# Reading a minibinder's interface with a bacterial glyoxalase

The target is a bacterial glyoxalase, or possibly one domain of it. The site is a stretch of β-strands and the loops around them, and the binder is a helical miniprotein of 66 residues.

Target sequence: MKVQDSYPVVVTNKLAECRDFYTRQLGFQVVFEASWFVYMASGGDHPFGIAFMTSNHPSQPPGPEAFNGKGMFLTLQVTDAAVEFEQLKKAGVSIAYSLKDEPWGQRRFGILDPAGMWVDVVQQIEPVPGFWDQYTSQ

Starting binder: SLRREREERRLYASFTYLLEESRDPDIREIVRSMQRNFEKLRDPEARRRFVRHAMKFLTEFERQLQ

Here is the predicted structure of the unmutated complex.
């Protein structure tokens, strides 16, 4: 399979709320929207696409129910997680997981989008020295 | 720049072609939304990102007509 492009589609009835959240708080850009579908592109040097779609539209693949917030999350890698954390806090965005330096090499925090998807905001940092040795010793 | 102007001309050409030739109401609604959203953009970087992402969909919609 030679993939030409890819983007996740989140099934939700909260299209306007998700559009506003991603554009106003996360700097995404609406490429197009319809009554059943919103496609947005991330900002920055490595843009990617994400879409939101209502349930029961004829173009929807058979099977997916509305997203229930489980089994999936979105990772946004950023240059400075602390700056993003303070900005989102000041904007009144609810923090689901407070900013922390993780021993495997991430400074990160978590928020929830209006569809209930966990959004993990991550800055790569140096791991705690030796942390990975316990997984590669042989 | 001349490259950005050329890319934007391709975008507008795709809008025109699809609105003239497509009979799919979903494609037409999408293309009209793209037009409205692009007309609001003033920042050159935002316009470049828009063109990149929009052309992926427009190219596929055009292929479906052939």
């Amino acid at each position: 399979m030679k993939v030409q492009d890819s983007y996740p589609v989140v099934v939700t009835n909260k299209l306007a709320e998700c559009r506003d959240f991603y554009t106003r708080q996360l700097g995404f850009q609406v490429v197009f929207e319809a009554s059943w579908f919103v496609y947005m592109a991330s900002g920055g040097d490595h843009p990617f696409g994400i879409a939101f779609m209502t349930s029961n539209h004829p173009s929807q693949p058979p099977g997916p129910e509305a997203f229930n917030g489980k089994g999936m999350f979105l990772t946004l890698q950023v240059t400075d997680a602390a700056v993003e954390f303070e900005q989102l806090k000041k904007a009144g965005v609810s923090i689901a997981y407070s900013l922390k330096d993780e021993p495997w090499g991430q400074r990160r925090f978590g928020i929830l989008d209006p569809a209930g998807m966990w959004v993990d905001v991550v800055q790569q940092i140096e791991p705690v020295p030796g942390f990975w040795d316990q997984y590669t010793s042989q | 720049s001349l490259r950005r102007e050329r890319e934007e001309r391709r975008l507008y050409a795709s809008f025109t072609y699809l609105l003239e030739e497509s009979r799919d109401p979903d494609i037409r609604e999408i293309v009209r939304s793209m037009q409205r959203n692009f007309e609001k953009l003033r920042d050159p970087e935002a316009r470049r990102r828009f063109v990149r992402h929009a052309m992926k969909f427009l190219t596929e919609f055009e292929r479906q007509l052939q």

The binder's helix 2 runs along the target from Val31 to Trp36. Helix 3 lies across the target's Gln29, Val31 and Tyr39 and reaches its Asp5 and Tyr7.

None of these binders has been made or tested, so every structure and outcome is a prediction. Each mutant is built on the running best and replaces it only if predicted to bind better.

## Across the strands

The binder's Asn37, in helix 2, hydrogen-bonds to the backbone of the target's Val31. Would you expect swapping Asn37 to Ile to loosen the binder's hold?

No, the predicted hold tightens, and this mutant becomes the running best. Ile37 packs against the target's Val30 and Phe32. Covering these nonpolar side chains is probably worth more than a hydrogen bond for which water competes.

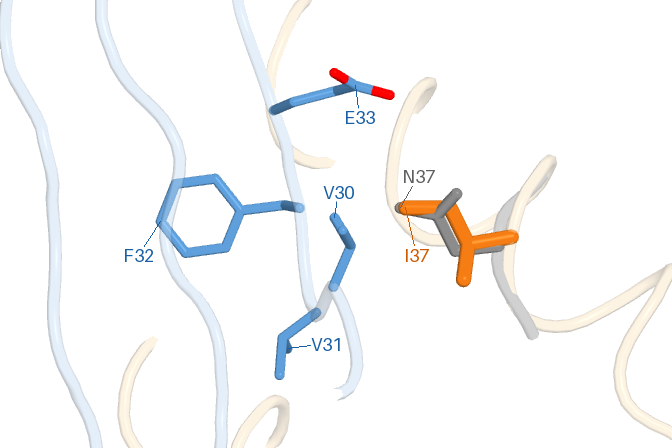
Asn37 to Ile, with the old side chain gray, the new one orange, and the target's Val30, Val31, Phe32 and Glu33 blue. These views use one predicted model apiece and draw its polar contacts as dashes; the text goes by what most predictions agree on, which may be fewer bonds.

The binder's Arg23, in a loop, has no lasting target contact. Its Arg49, in helix 3, hydrogen-bonds to the target's Gln29 and Ser42 backbone and rests on Ala41 and Pro47. Is Arg23 to Asp plus Arg49 to Val affinity-enhancing, affinity-reducing or neutral?

Neutral, by prediction, so neither swap is kept. Asp23 also stays clear of the target, and Val49 only grazes the target's Ala41, Ser42 and Pro47. Arg49's hydrogen bonds appear dispensable, although the paired swap could mask a cost.

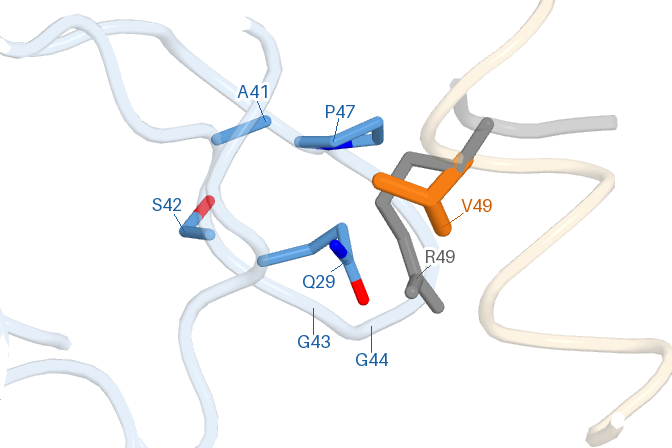
Arg49 to Val, with the target's Gln29, Ala41, Ser42 and Pro47.

Near the binder's Arg49, its His53 packs on the target's Val31, Tyr39, Ala41, Pro47 and Phe48, and hydrogen-bonds to Tyr39. Would binding be better or worse after Arg49 to Ile together with His53 to Glu?

Far better, the prediction says, and both swaps enter the running best. Ile49 brushes the target's Ala41 to Gly44 and Pro47. Glu53 keeps the Tyr39 hydrogen bond and the packing on Val31 and Ala41. A carboxylate may be a better partner for the tyrosine hydroxyl, but neither swap can be credited alone.

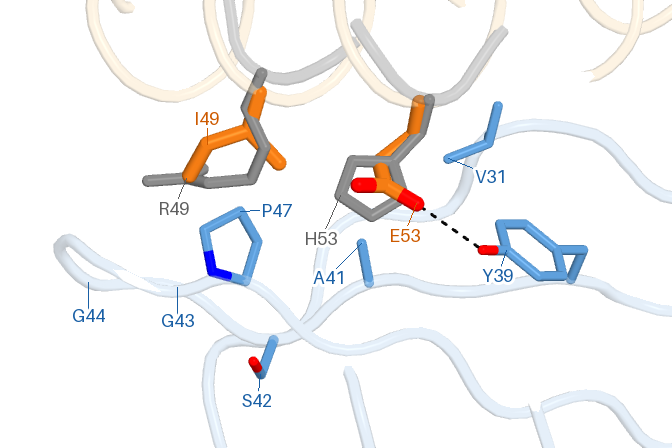
His53 to Glu and Arg49 to Ile, with the target's Val31, Tyr39, Ala41 and Pro47.

## Along helices 2 and 3

The binder's Glu29, in helix 2, rests on the target's Ala34 and hydrogen-bonds to the Ser35 backbone. Does Glu29 to Met count as a gain, a loss or neutral?

A predicted loss. Met29 packs on the target's Ala34 and Trp36 but lacks the hydrogen bond, and the binder's Asp26 and Ile37 lose their contacts with Trp36 and Val30, respectively. The nonpolar side chain may unsettle the way helix 2 sits.

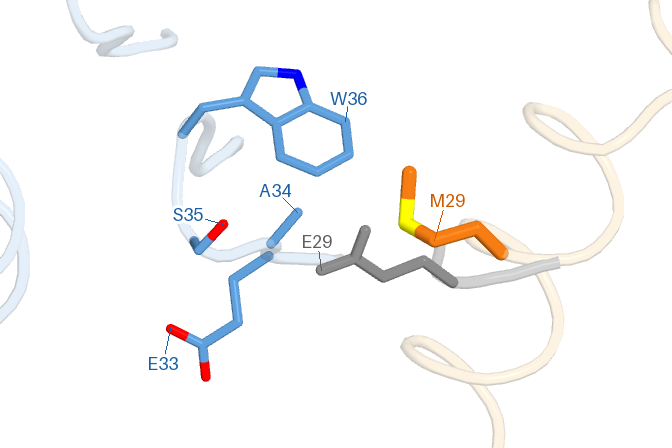
Glu29 to Met, with the target's Ala34, Ser35 and Trp36.

The binder's Met34, in helix 2, packs against the target's Val31 and Phe32. Would you expect Met34 to Trp to weaken the hold?

Yes, the predicted hold is much weaker. The mutant cannot be placed on the target with confidence, so there are no new contacts to read. A rigid indole is plausibly too large for the space that flexible methionine fills.

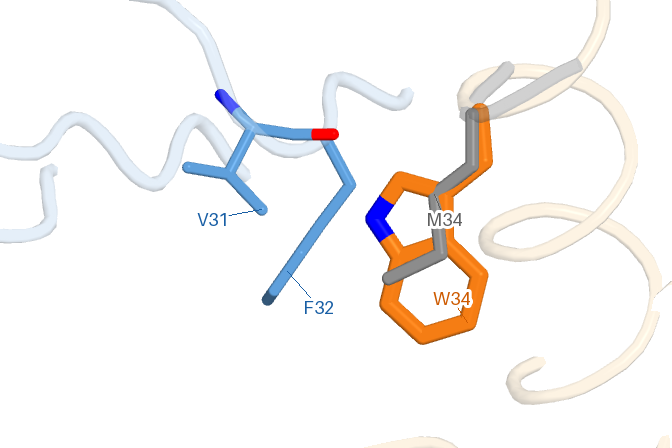
Met34 to Trp, with the target's Val31 and Phe32.

In helix 3, the binder's Glu53 hydrogen-bonds to the target's Tyr39, and its Lys56 forms a salt bridge with the target's Asp5. How would you classify Glu53 to Asp combined with Lys56 to Trp?

It is predicted to reduce affinity. Asp53 still touches the target's Val31 and Tyr39, but loses the hydrogen bond and sits near the like charge of Asp5. Trp56 packs on the target's Gln4 and Asp5 without offering a positive charge. Either swap, or both, could be responsible.

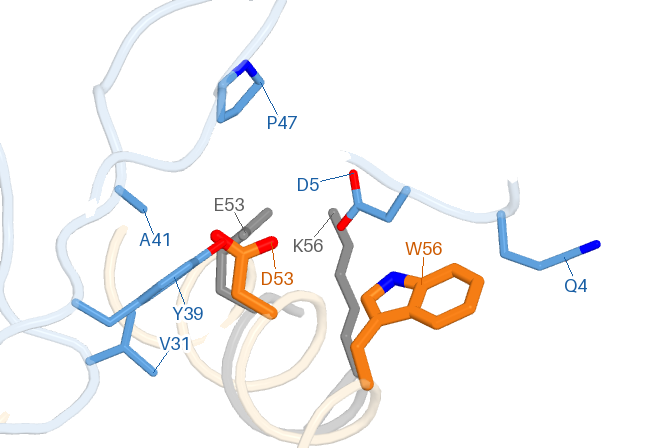
Glu53 to Asp and Lys56 to Trp, with the target's Gln4, Asp5, Val31 and Tyr39.

The binder's Ser33, in helix 2, touches the target's Phe32 and hydrogen-bonds to the Glu33 backbone. The binder's Phe50, in helix 3, lies on the target's Val31. Is binding better or worse after Ser33 to Arg plus Phe50 to Met?

Far worse, as modelled, and no reliable bound arrangement emerges. Arginine may not fit where serine approaches the backbone so closely, and methionine may support the interface less well than a ring. This mutant cannot separate the two effects.

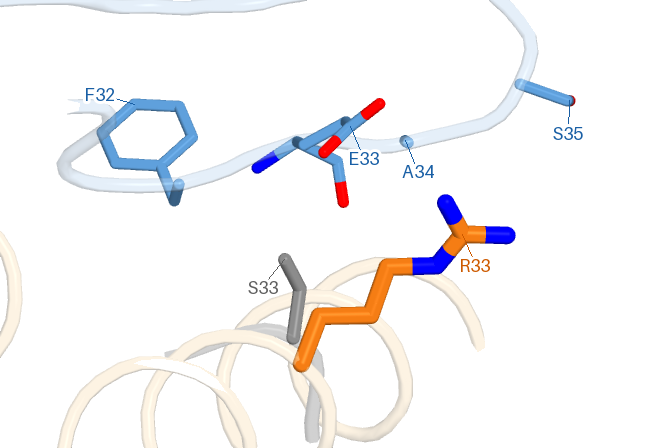
Ser33 to Arg, with the target's Phe32, Glu33, Ala34 and Ser35.

## The loop between the helices

The binder's Leu41, in the loop joining helices 2 and 3, packs against the target's Gln29. Is Leu41 to Met a gain, a loss or neutral?

A loss in computed binding. Met41 touches the same target residue and nothing else shifts, so the contacts do not explain the drop.

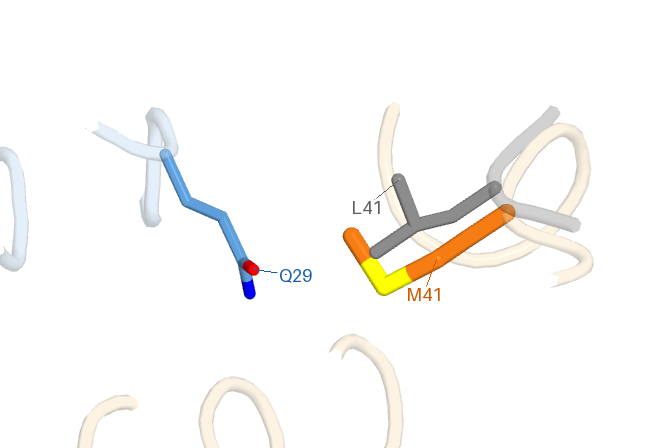
Leu41 to Met, with the target's Gln29.

The binder's Leu41 therefore still rests on the target's Gln29. Would you expect Leu41 to Gln to loosen the hold?

No, it is predicted to tighten it, and Gln41 joins the running best. The new side chain makes only glancing contact with the target's Gln29, while the backbone of the binder's Ala46 regains a hydrogen bond to Gln29 seen in the starting design. A polar residue may suit this edge better than leucine or methionine, leaving Gln29 free to make that bond.

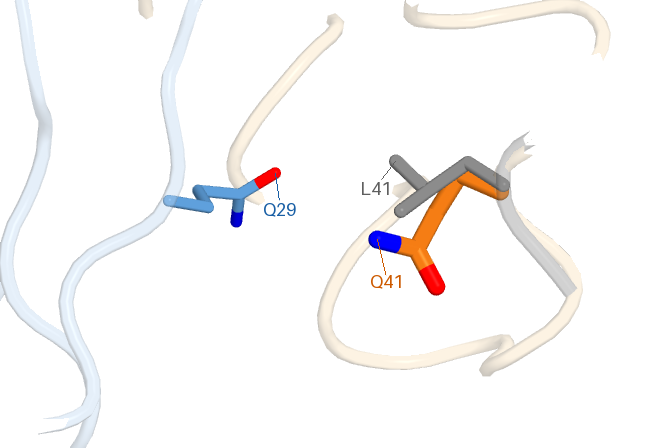
Leu41 to Gln, with the target's Gln29.

## Around the target's Val31

The binder's Met34 packs on the target's Val31 and Phe32. Does Met34 to Phe enhance affinity, reduce it or leave it alone?

It sharply reduces predicted affinity. Phe34 touches the same two residues, while the binder's Glu53 now lies near the like-charged Asp5 of the target. With tryptophan also faring badly, the likely lesson is that this space suits a slim, flexible chain better than a ring.

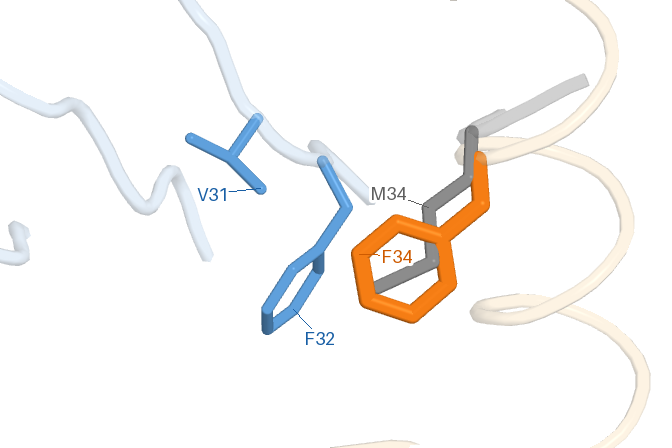
Met34 to Phe, with the target's Val31 and Phe32.

The binder's Phe50 and Glu53 both touch the target's Val31, and Glu53 also meets Ala41 and hydrogen-bonds to Tyr39. Would binding be better or worse after Phe50 to Leu with Glu53 to Phe?

Neither: it is expected to be similar, and the running best stands. Leu50 packs on the target's Gln29 and Val31, and Phe53 spreads over Val31, Tyr39, Ala41 and Pro47 to Gly49. That wider packing may offset the missing hydrogen bond and the contacts lost by the binder's Met34 and Ile49.

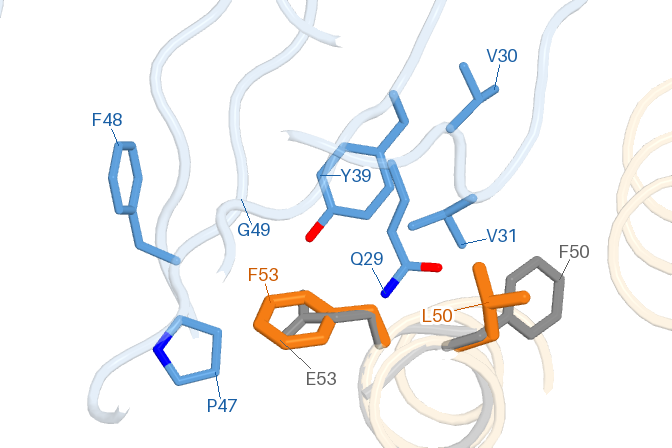
Glu53 to Phe and Phe50 to Leu, with the target's Gln29, Val31, Tyr39, Pro47 and Phe48.

## The Trp36 loop and the aromatic patch

The binder's Asp26, in helix 2, lies against the target's Trp36 and hydrogen-bonds to its His57. Would you label Asp26 to His a gain, a loss or neutral?

Neutral for predicted binding. His26 makes no persistent contact with the target, which suggests that the aspartate's interactions at this rim contribute little.

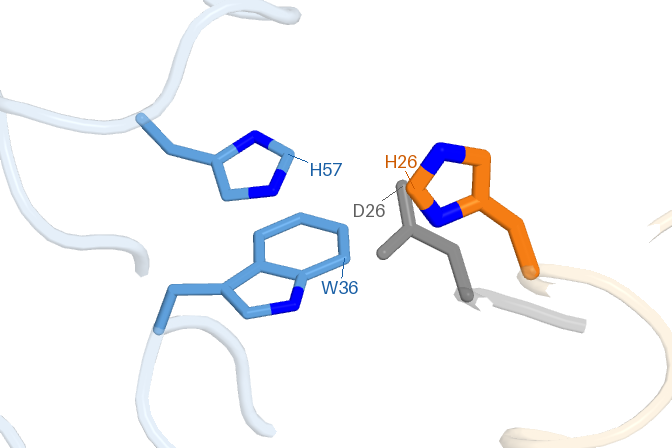
Asp26 to His, with the target's Trp36 and His57.

The binder's Glu29 now touches the target's Ala34 and Trp36 and hydrogen-bonds to the Ser35 backbone. Would you expect Glu29 to Asp to loosen the hold?

No, the modelled hold is about the same, although the shorter Asp29 no longer touches the target steadily. The hydrogen bond thus seems expendable, and methionine's earlier cost more likely comes from its nonpolar character or its effect on neighbors.

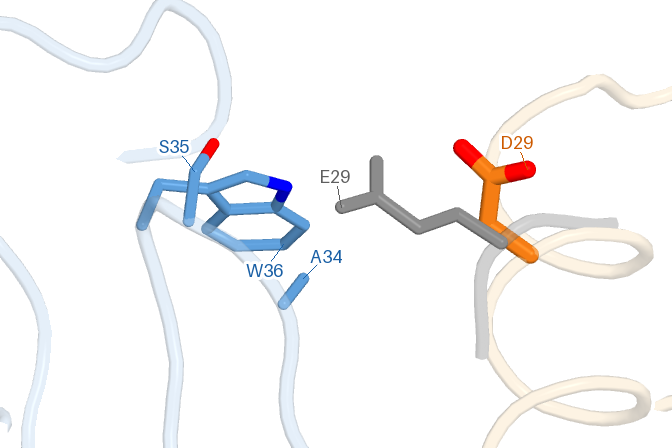
Glu29 to Asp, with the target's Ala34, Ser35 and Trp36.

The binder's Phe57, in helix 3, packs among the target's Tyr7, Phe32 and Tyr39. Is Phe57 to Ile affinity-enhancing, affinity-reducing or neutral?

Strongly affinity-reducing, by prediction. Ile57 keeps the target's Phe32 and Tyr39 but misses Tyr7. Being hydrophobic is apparently not enough, since a short, branched side chain cannot span the three rings.

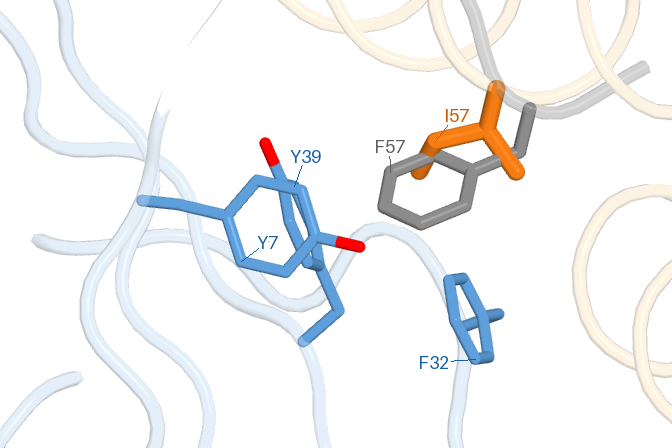
Phe57 to Ile, with the target's Tyr7, Phe32 and Tyr39.

The binder's Asp26 still contacts the target's Trp36 and His57. Would binding be better or worse after Asp26 to Ser?

Neither, as the prediction changes little. Ser26 just skims the target's Trp36 and makes no bond to His57. As with histidine, the position looks tolerant.

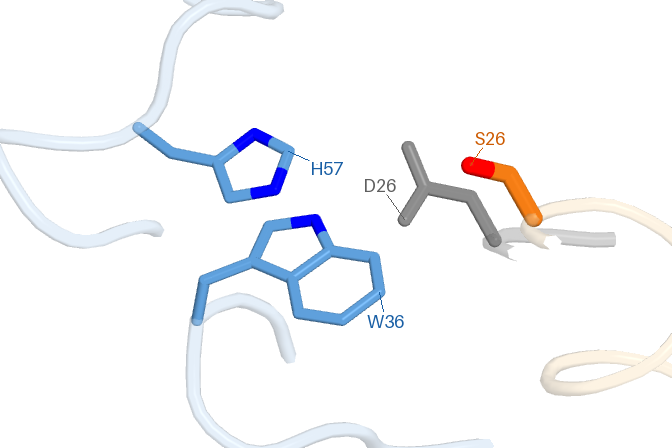
Asp26 to Ser, with the target's Trp36 and His57.

The binder's Phe57 remains against the target's Tyr7, Phe32 and Tyr39. Is Phe57 to Lys a gain, a loss or neutral?

A large predicted loss. Lys57 hydrogen-bonds to the target's Tyr7 and touches Phe32, but leaves Tyr39. The new bond probably cannot repay the lost ring packing and the cost of partly burying a charge.

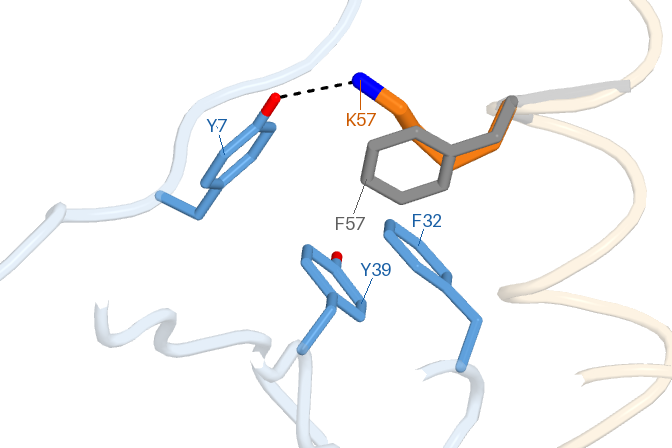
Phe57 to Lys, with the target's Tyr7, Phe32 and Tyr39.

## The inner face of helix 3

The binder's Ala54 makes only light contact with the target's Val31. Would you expect Ala54 to Ile to loosen the hold?

Yes, the predicted hold loosens greatly. Ile54 packs on the target's Val31, but the binder's Met34 loses its own contact there. The larger side chain seems to crowd a space that is already filled.

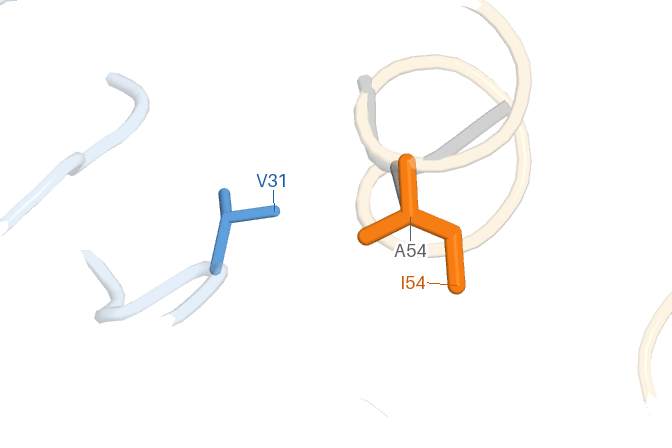
Ala54 to Ile, with the target's Val31.

The binder's Phe50 covers the target's Val31, and its Phe57 meets the target's Tyr7, Phe32 and Tyr39. How would you classify Phe50 to Met together with Phe57 to Tyr?

It greatly reduces computed affinity. Met50 touches the target's Gln29 instead of Val31. Tyr57 keeps all three aromatic partners and adds a hydrogen bond to Tyr7, while the binder's Glu53 ends up near the target's Asp5. Uncovering Val31 or accommodating the hydroxyl could each be costly, but neither swap appears on its own.

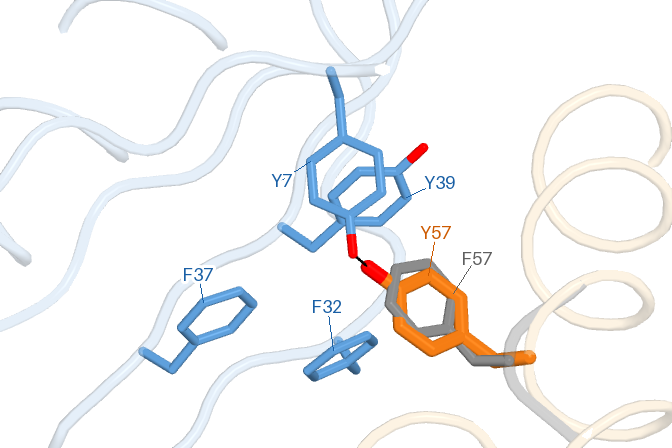
Phe57 to Tyr, with the target's Tyr7, Phe32, Phe37 and Tyr39.

## What this target wants

The best design overall carries Asn37 to Ile, Leu41 to Gln, Arg49 to Ile and His53 to Glu. Its interface is modelled with confidence, and it is predicted to bind far better than the starting binder.

Final binder: SLRREREERRLYASFTYLLEESRDPDIREIVRSMQRIFEKQRDPEARRIFVREAMKFLTEFERQLQ

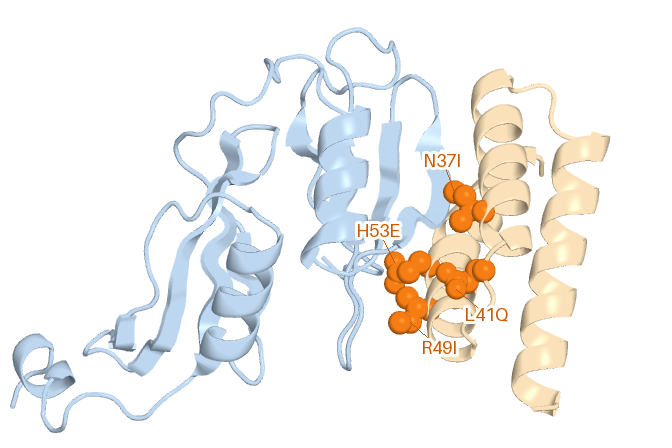
The whole final complex, with the target pale blue, the binder pale orange and the side chains that differ from the start as orange spheres.

The predictions favor a close nonpolar fit over the target's Val30, Val31 and Phe32 and its neighboring tyrosines. On the binder, that means isoleucine at 37, flexible methionine at 34, small alanine at 54 and phenylalanine at 57. Rings at 34, bulk at 54, and isoleucine or lysine at 57 are the clearest things to avoid.

They also favor the binder's Ile49 and Glu53 as a pair, with Glu53 bonded to the target's Tyr39, although Phe53 with Leu50 does about as well. Keeping the binder's Ser33, Phe50 and Lys56, which pairs with the target's Asp5, is prudent, but the evidence comes only from double swaps.

At the edges, the predictions favor polar side chains: glutamine at binder position 41, and glutamate or aspartate over methionine at 29. Position 26 accepts aspartate, histidine or serine. Added contacts are no guarantee of better predicted binding, especially when they disturb the fit around the target's Val31 and Phe32.